The site on this Streptomyces phosphopantetheine-binding protein posed a mixed chemical problem. A binder had to cover a helix on which acidic and nonpolar side chains sit side by side, then continue across proline-rich loops that offer flat rings and backbone carbonyls. Structures and outcomes here were all computed, so every effect on binding should be read as a prediction.

Target sequence: MPPLTYGQVTRAVLDAITAVLPTADVSGVTPHSKWCELEADSIDRVEILCKTAELLDLPAPDARLEGVPTVGALIQGVMASHAHPPACPGSDTFWTTQPGEQT

Starting binder, a helical miniprotein of 94 residues: SRRAFEERLERAERLMRVILSWPVRYRRAVEERLRNDPGLSREEAARLERGLAEVSESAERLIGIHFEELARRFPGRAGPEFPEVLRRAARAAA

Structure prediction before any mutation:
Amino acid sequence: MPPLTYGQVTRAVLDAITAVLPTADVSGVTPHSKWCELEADSIDRVEILCKTAELLDLPAPDARLEGVPTVGALIQGVMASHAHPPACPGSDTFWTTQPGEQT
Amino acid sequence: SRRAFEERLERAERLMRVILSWPVRYRRAVEERLRNDPGLSREEAARLERGLAEVSESAERLIGIHFEELARRFPGRAGPEFPEVLRRAARAAA
């Protein structure tokens, strides 16, 4: 399976924002947009993180990502978490980091 | 207000069901792998157990963040209600 792209993660995050904050204008959201500007409290941010992971079929998100200040920081954090996933119970080649070799 | 708290509590319960489903699904997969592959090495079994621990820890952390925010916003209300919310969510996620 191919690795997650920046575009895939961005779309998932924007869709998650739409699902959790239906009055938010996602057309104006940029990587620099702050959660406070979107009026997303910590409950909203947990929901957005969880929905993002669900949309990307990830096993579990890094809980520290609730605390990042901007939409772009969340996108980057999801990208980084995908690079170092938990062990997969089945085939694990998709989750293997490739720094010149497997894991 | 009471209505605001009740809406947030319902939202919390739905979210807890999602979060608690992660370790449930992962544990099921680990148990199936161990049952179906009795020759699995000790090292491979340890990796699966670490993965389950990591998934469970992430779930616990997110539940804790959510509860702390509810307790902050609704002092005296969230503490008594949250254990039953978690119990219902855990049952539904199983």
């Amino acid at each position: 399976m191919p690795p997650l792209t920046y575009g895939q993660v961005t779309r998932a995050v924007l869709d998650a924002i739409t699902a959790v904050l239906p009055t938010a204008d996602v057309s104006g959201v940029t990587p620099h947009s702050k959660w406070c500007e979107l009026e997303a409290d910590s409950i909203d941010r947990v929901e957005i993180l969880c929905k993002t992971a669900e949309l990307l079929d990830l096993p579990a998100p890094d809980a520290r990502l609730e605390g990042v200040p901007t939409v772009g920081a969340l996108i980057q954090g999801v990208m980084a978490s995908h690079a170092h996933p938990p062990a997969c119970p089945g085939s694990d080649t998709f989750w293997t980091t490739q720094p010149g070799e497997q894991t | 207000s009471r209505r605001a708290f009740e809406e947030r509590l319902e939202r919390a319960e739905r979210l807890m069901r999602v979060i608690l489903s992660w370790p449930v699904r992962y544990r099921r997969a680990v148990e199936e792998r161990l049952r179906n592959d009795p020759g699995l090495s000790r090292e491979e079994a340890a990796r699966l157990e670490r993965g389950l621990a990591e998934v469970s820890e992430s779930a616990e952390r997110l539940i804790g963040i959510h509860f702390e925010e509810l307790a902050r916003r609704f002092p005296g209300r969230a503490g008594p209600e949250f254990p039953e919310v978690l119990r219902r969510a855990a049952r539904a996620a199983a």

The binder laid its first two helices against the site. Its Arg8, Arg11 and Arg73 paired with acidic groups among the target's Asp41, Asp44 and Glu47, its aliphatic residues covered Ile43, Val46 and Cys50, and its aromatic rings reached the loops. Each mutant was compared with the parent, meaning the best design up to that point.

The first mutant combined W22A and G64A. Trp22 had rested on the target's Cys50, Ala60 and Pro61, while Gly64 made no lasting contact. Predicted binding surpassed that of the parent, and both mutations were kept. Ala22 reached only Ala60 and Ala64 stayed off the target, but binder Tyr26 picked up the target's Pro86. The indole may have fitted awkwardly, or alanine may have steadied the second helix better than glycine; the pairing left this open.

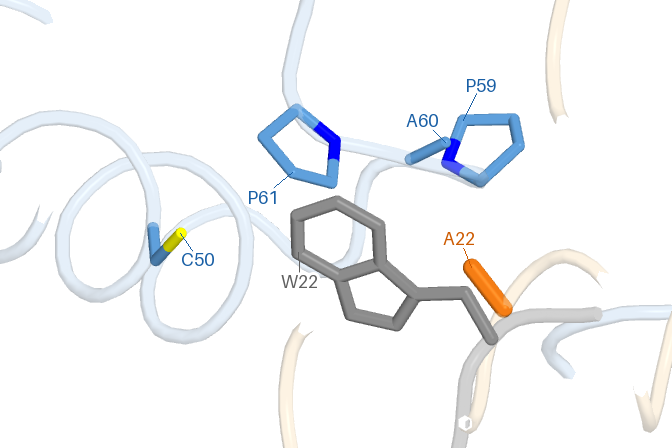
W22A beside target Cys50, Ala60 and Pro61, with the old side chain gray, the new one orange and target residues blue. These views use one predicted model apiece and draw its polar contacts as dashes; a bond that most other predictions lack is treated as absent in the text.

Next came R11V with L15F. Arg11 had formed a salt bridge to the target's Glu47, and Leu15 had nestled among Val46, Glu47 and Cys50. Engagement was predicted to be severely impaired, and the parent stood. No reliable placement of the binder emerged. Valine cannot make the ion pair, and a rigid phenyl ring may have crowded the target helix, so either could have been responsible.

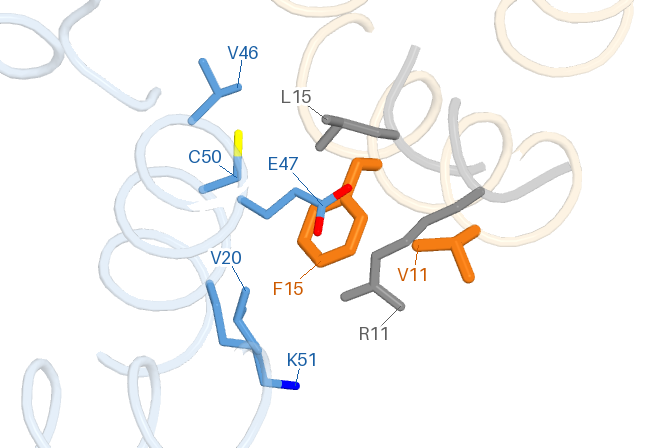
R11V and L15F near target Val46, Glu47 and Cys50.

I65V and R73M altered the second helix, where Ile65 had leaned on the target's Val46 and Glu66, and Arg73 had paired with Asp41. Put simply, the modelled binder stuck less tightly, and the pair was dropped. Val65 kept the same partners with one carbon fewer, while Met73 lost the salt bridge and only grazed Ile43. Thinner packing, the lost charge, or both could have accounted for the decline.

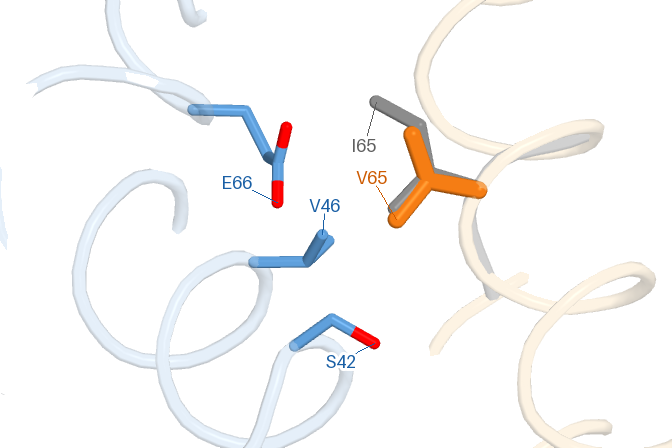
I65V with target Ser42, Val46 and Glu66.

Another mutant joined I65K to E69H. Ile65 had covered the target's Val46 and Glu66; Glu69 had lain against Ser42 and Ile43, close to the like charge of Asp41. The model indicated greatly impaired binding, so neither was retained. The complex had no trustworthy geometry. Adding positive charge near acidic residues sounds reasonable, but lysine may have been a poor cover for Val46, and histidine may not have fitted where glutamate had.

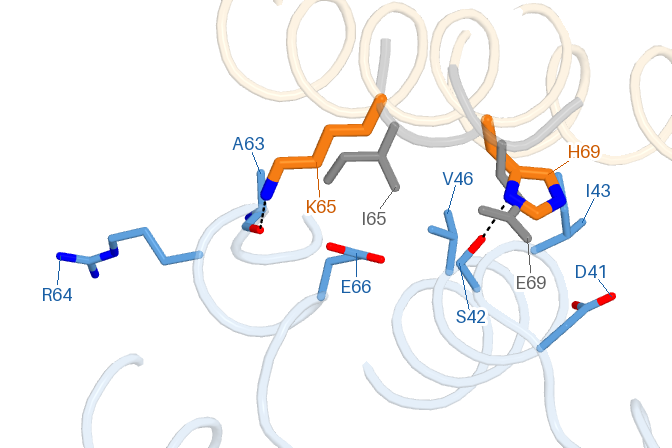
I65K and E69H among target Asp41, Ser42, Ile43, Val46 and Glu66.

L15I and I65A changed residues that approached the target's Val46 from different helices, Leu15 also meeting Glu47 and Cys50, and Ile65 meeting Glu66. Predicted affinity fell steeply, and the parent was kept. The binder found no well-defined position. Isoleucine branches closer to the backbone than leucine, and alanine is much shorter than isoleucine, so together they probably spoiled the fit around Val46.

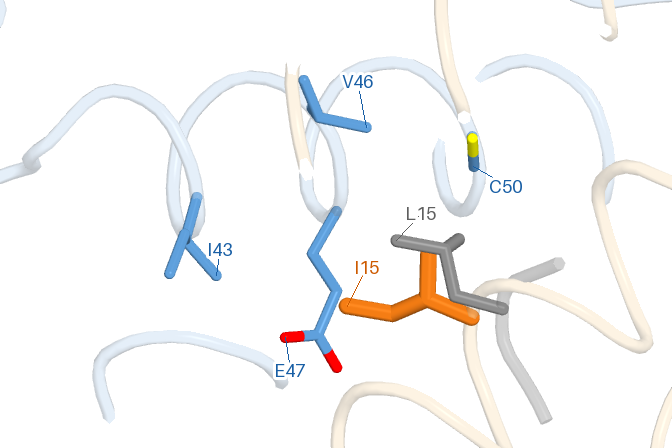
L15I against target Ile43, Val46, Glu47 and Cys50.

A22F was then paired with E68D. Ala22 had touched just Ala60 on the target, and Glu68 had no regular partner. With these mutations the binder was expected to bind far more tightly, and it became the parent. Phe22 spread across the target's Cys50, Ala53, Pro59, Ala60, Pro61 and Trp95. Asp68 remained out of contact, and binder Ser58 lost a hydrogen bond to the backbone of target Ala63. The phenyl ring was the likelier source of the gain, apparently filling this nonpolar hollow better than alanine or the bulkier tryptophan, although it was not tested apart from E68D.

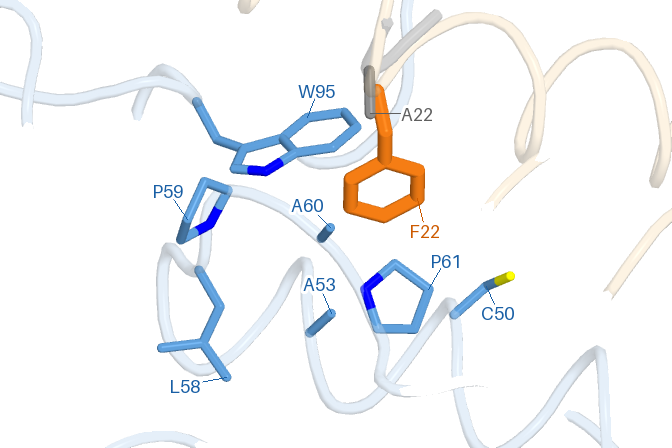
A22F with target Cys50, Ala53, Pro59, Ala60, Pro61 and Trp95.

Y26V came with A92D. Tyr26 had lain across the target's Pro59, Pro86, Pro89 and Phe94 and hydrogen-bonded to the backbone of Ala87; Ala92, on the binder's third helix, was away from the interface. Computed binding trailed that of the parent, which stayed in place. Val26 retained only Pro59, and the binder shifted, its Arg25 leaving target Trp95 and its Ala29 and Arg33 leaving Pro89. A branched side chain may have sat badly here, or aspartate may have disturbed the third helix.

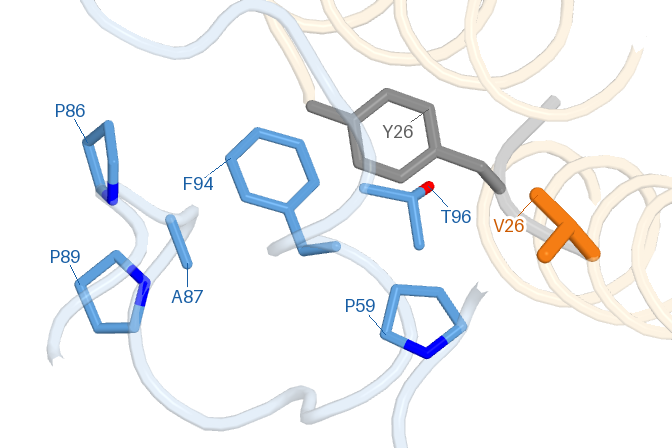
Y26V near target Pro59, Pro86, Ala87, Pro89 and Phe94.

F22N, made alone, replaced the ring lying between the target's Cys50 and Ala53, its Pro59 to Pro61 loop, and Trp95. Engagement was predicted to be badly impaired, and Phe22 stayed. The modelling gave no credible complex. Since alanine had been tolerated here, lost bulk was probably only part of the explanation: an amide is also costly to strip of water and bury against a nonpolar surface.

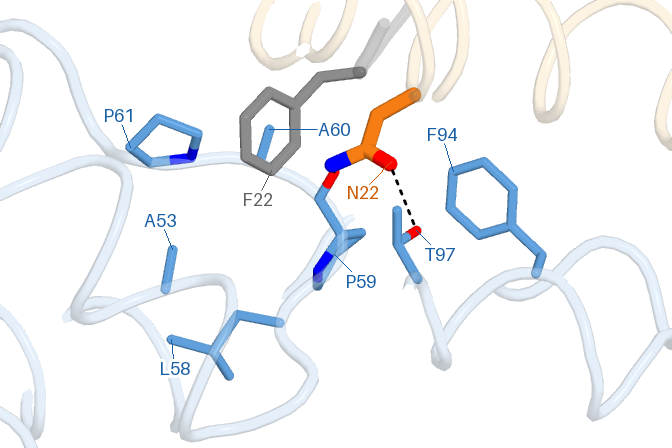
F22N beside target Ala53, Pro59, Ala60 and Pro61.

R73Y removed the arginine that had paired with the target's Asp41. In the model, the binder stuck about as well as before, and the mutation was not adopted. Tyr73 merely brushed Asp41. The salt bridge therefore seemed dispensable, as exposed ion pairs often are, which shifted suspicion for the I65V and R73M result toward the valine.

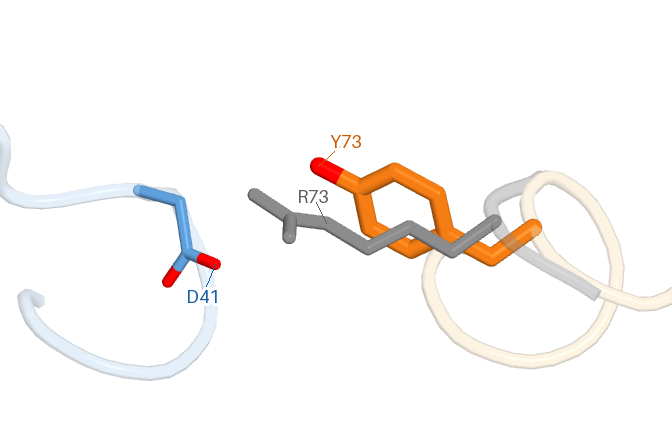
R73Y next to target Asp41.

A29G and L48M both bore on the target's Pro89, with Ala29 also touching Phe94 and Leu48 touching Ala87. The computed result was essentially unaltered binding, and the parent remained. Both new residues only skimmed Pro89. Binder Arg25 and Val55 let go of target Trp95 and Pro86, respectively, and Tyr26 lost its hydrogen bond. That so much could loosen without penalty suggested that this outlying part of the target contributed little.

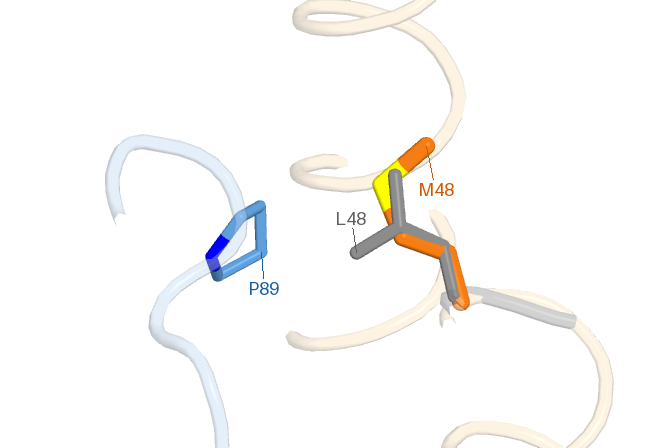
L48M near target Pro89, with the old binder superposed on the new pose.

H66V replaced a histidine that had rested on the target's Ile43. Affinity was predicted to rise, and this mutant became the parent. Val66 contacted both Ile43 and Val46, and binder Ile19 also came against Val46, although Arg25 lost target Trp95. As a single mutation it earned the credit itself, most likely because a compact hydrocarbon suited these aliphatic neighbors better than a polar imidazole.

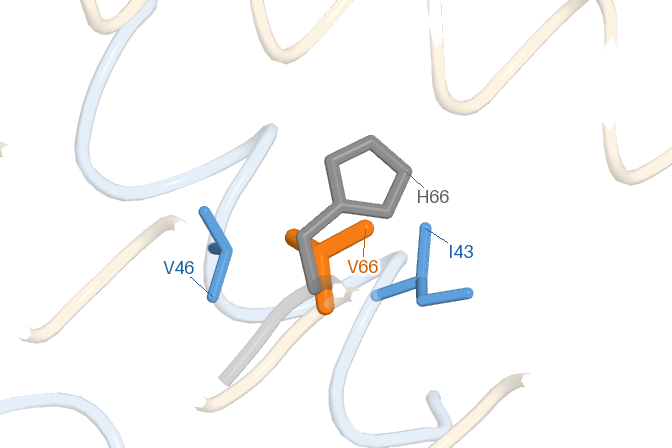
H66V against target Ile43 and Val46.

Y26A took away the ring that had contacted the target's Pro59, Pro86 and Pro89, along with its hydrogen bond to Ala87. The binder was expected to bind about as tightly, and tyrosine was retained. Ala26 had no persistent partner, and binder Ala29, Val30 and Arg33 all parted from Pro89. These contacts evidently counted for little, so the earlier setback with Y26V and A92D was hard to blame on losing the ring alone.

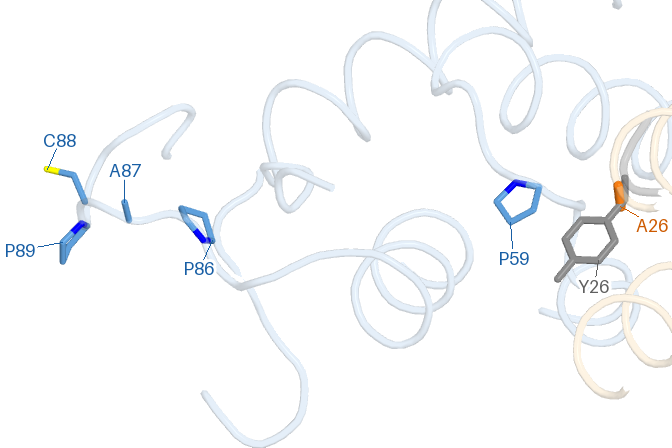
Y26A with target Pro59, Pro86, Ala87 and Pro89.

R8K and Y26F were conservative exchanges, at the salt bridge to the target's Asp41 and at the tyrosine that spanned its prolines and bonded to Ala87. Predicted binding resembled that of the parent, and neither was carried forward. Lys8 kept the salt bridge and added Ile43; Phe26 kept the prolines without the hydrogen bond. Lysine appeared to supply the same charge adequately, and the hydroxyl again looked unnecessary.

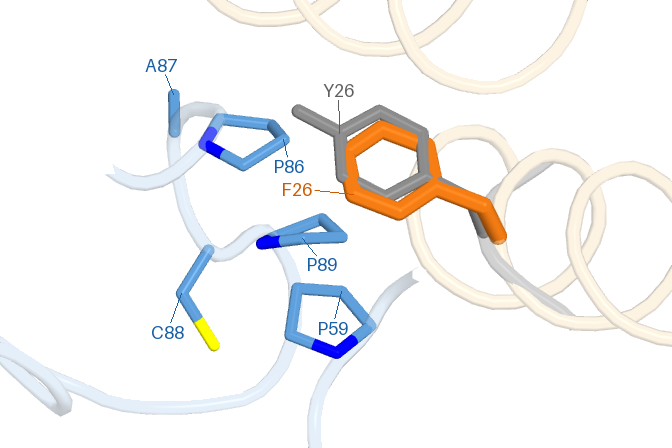
Y26F alongside target Pro59, Pro86, Ala87 and Pro89.

R73L put an aliphatic residue in place of the arginine bridging to the target's Asp41. Engagement was predicted to be preserved, and the parent was unchanged. Leu73 made only glancing contact with Asp41. As with tyrosine, the result implied that this position could do without a charge.

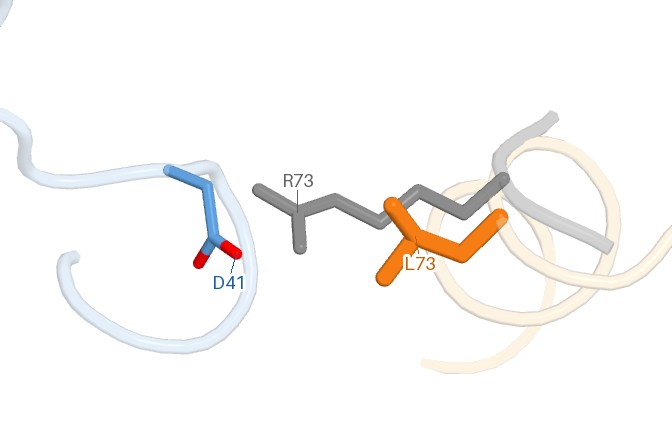
R73L beside target Asp41.

E44M changed a binder glutamate that had no consistent contact with the target. The modelled binder held on much as before, and the mutation was left out. Met44 found no partner either, so its nonpolar side chain presumably had nothing to bury against.

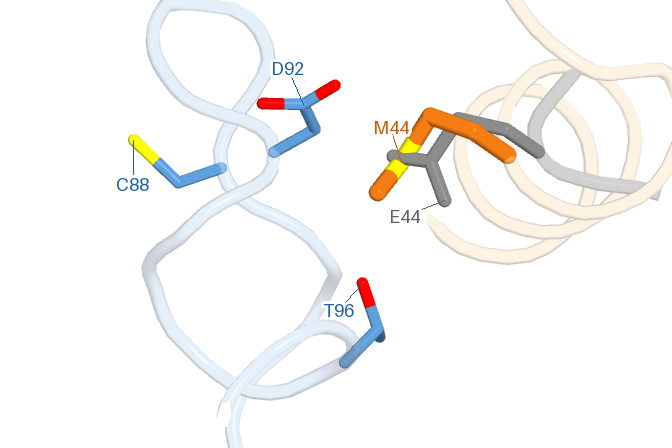
E44M with target Cys88, Asp92 and Thr96.

E44R was combined with E54Q. Binder Glu44 had been free of the target, and Glu54 had scarcely reached its Pro86. The model returned essentially unaltered binding, and the parent stood. Arg44 extended to the target's Trp95, while Gln54 stayed at the fringe of Pro86. An added contact on the target's probably mobile tail seemed to be worth little.

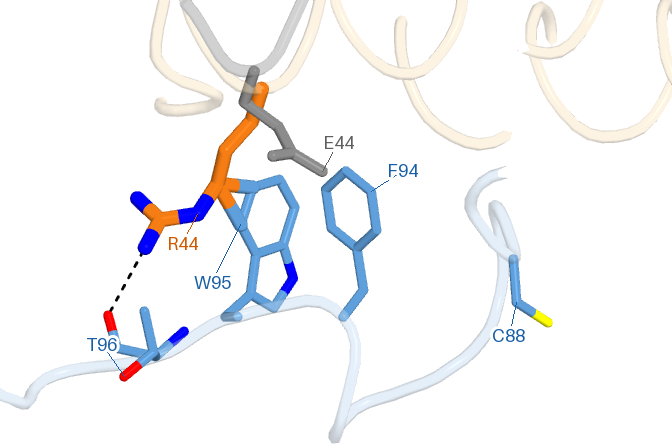
E44R near target Cys88, Phe94, Trp95 and Thr96.

The best design overall was the H66V mutant, which differed from the start by W22F, G64A, H66V and E68D. It was predicted to bind far better than the starting binder, with a confidently modelled interface.

Final sequence: SRRAFEERLERAERLMRVILSFPVRYRRAVEERLRNDPGLSREEAARLERGLAEVSESAERLIAIVFDELARRFPGRAGPEFPEVLRRAARAAA

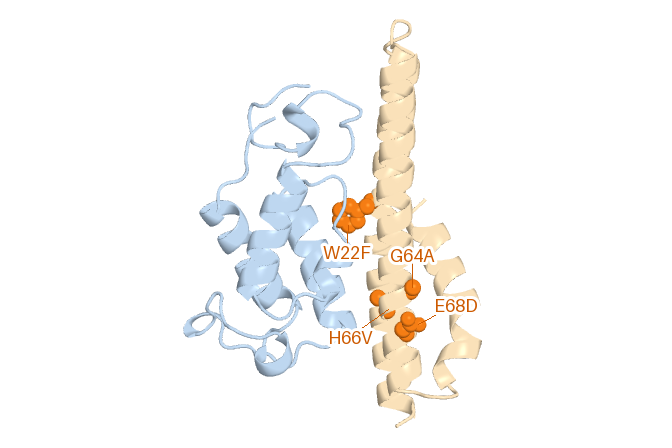
The final complex, with the target pale blue, the binder pale orange and side chains that differ from the start as orange spheres.

For this target, the predictions favored well-fitted nonpolar side chains on two neighboring patches. One was the hollow formed by the target's Cys50, Ala53 and Pro59 to Pro61, best served by phenylalanine at binder position 22 and poorly by polar asparagine. The other lay around the target's Ile43 and Val46, where valine outdid histidine at binder position 66, alongside Leu15, Ile19, Leu62, Ile65 and Leu70. Leu15 and Ile65 looked best left alone: every mutant that reshaped, shortened or charged them fared worse, though always with a second mutation present.

At the acidic edge, the predictions were consistent with keeping binder Arg11 opposite the target's Asp44 and Glu47, and with either arginine or lysine at position 8, while position 73 did not need its charge. Binder positions 26, 29, 44, 48 and 54, toward the target's tail, were largely permissive, with a caution over valine at 26 combined with aspartate at 92. The models gave little reason to chase more contacts out there, and good reason to avoid polar groups or ill-fitting shapes on the two central patches.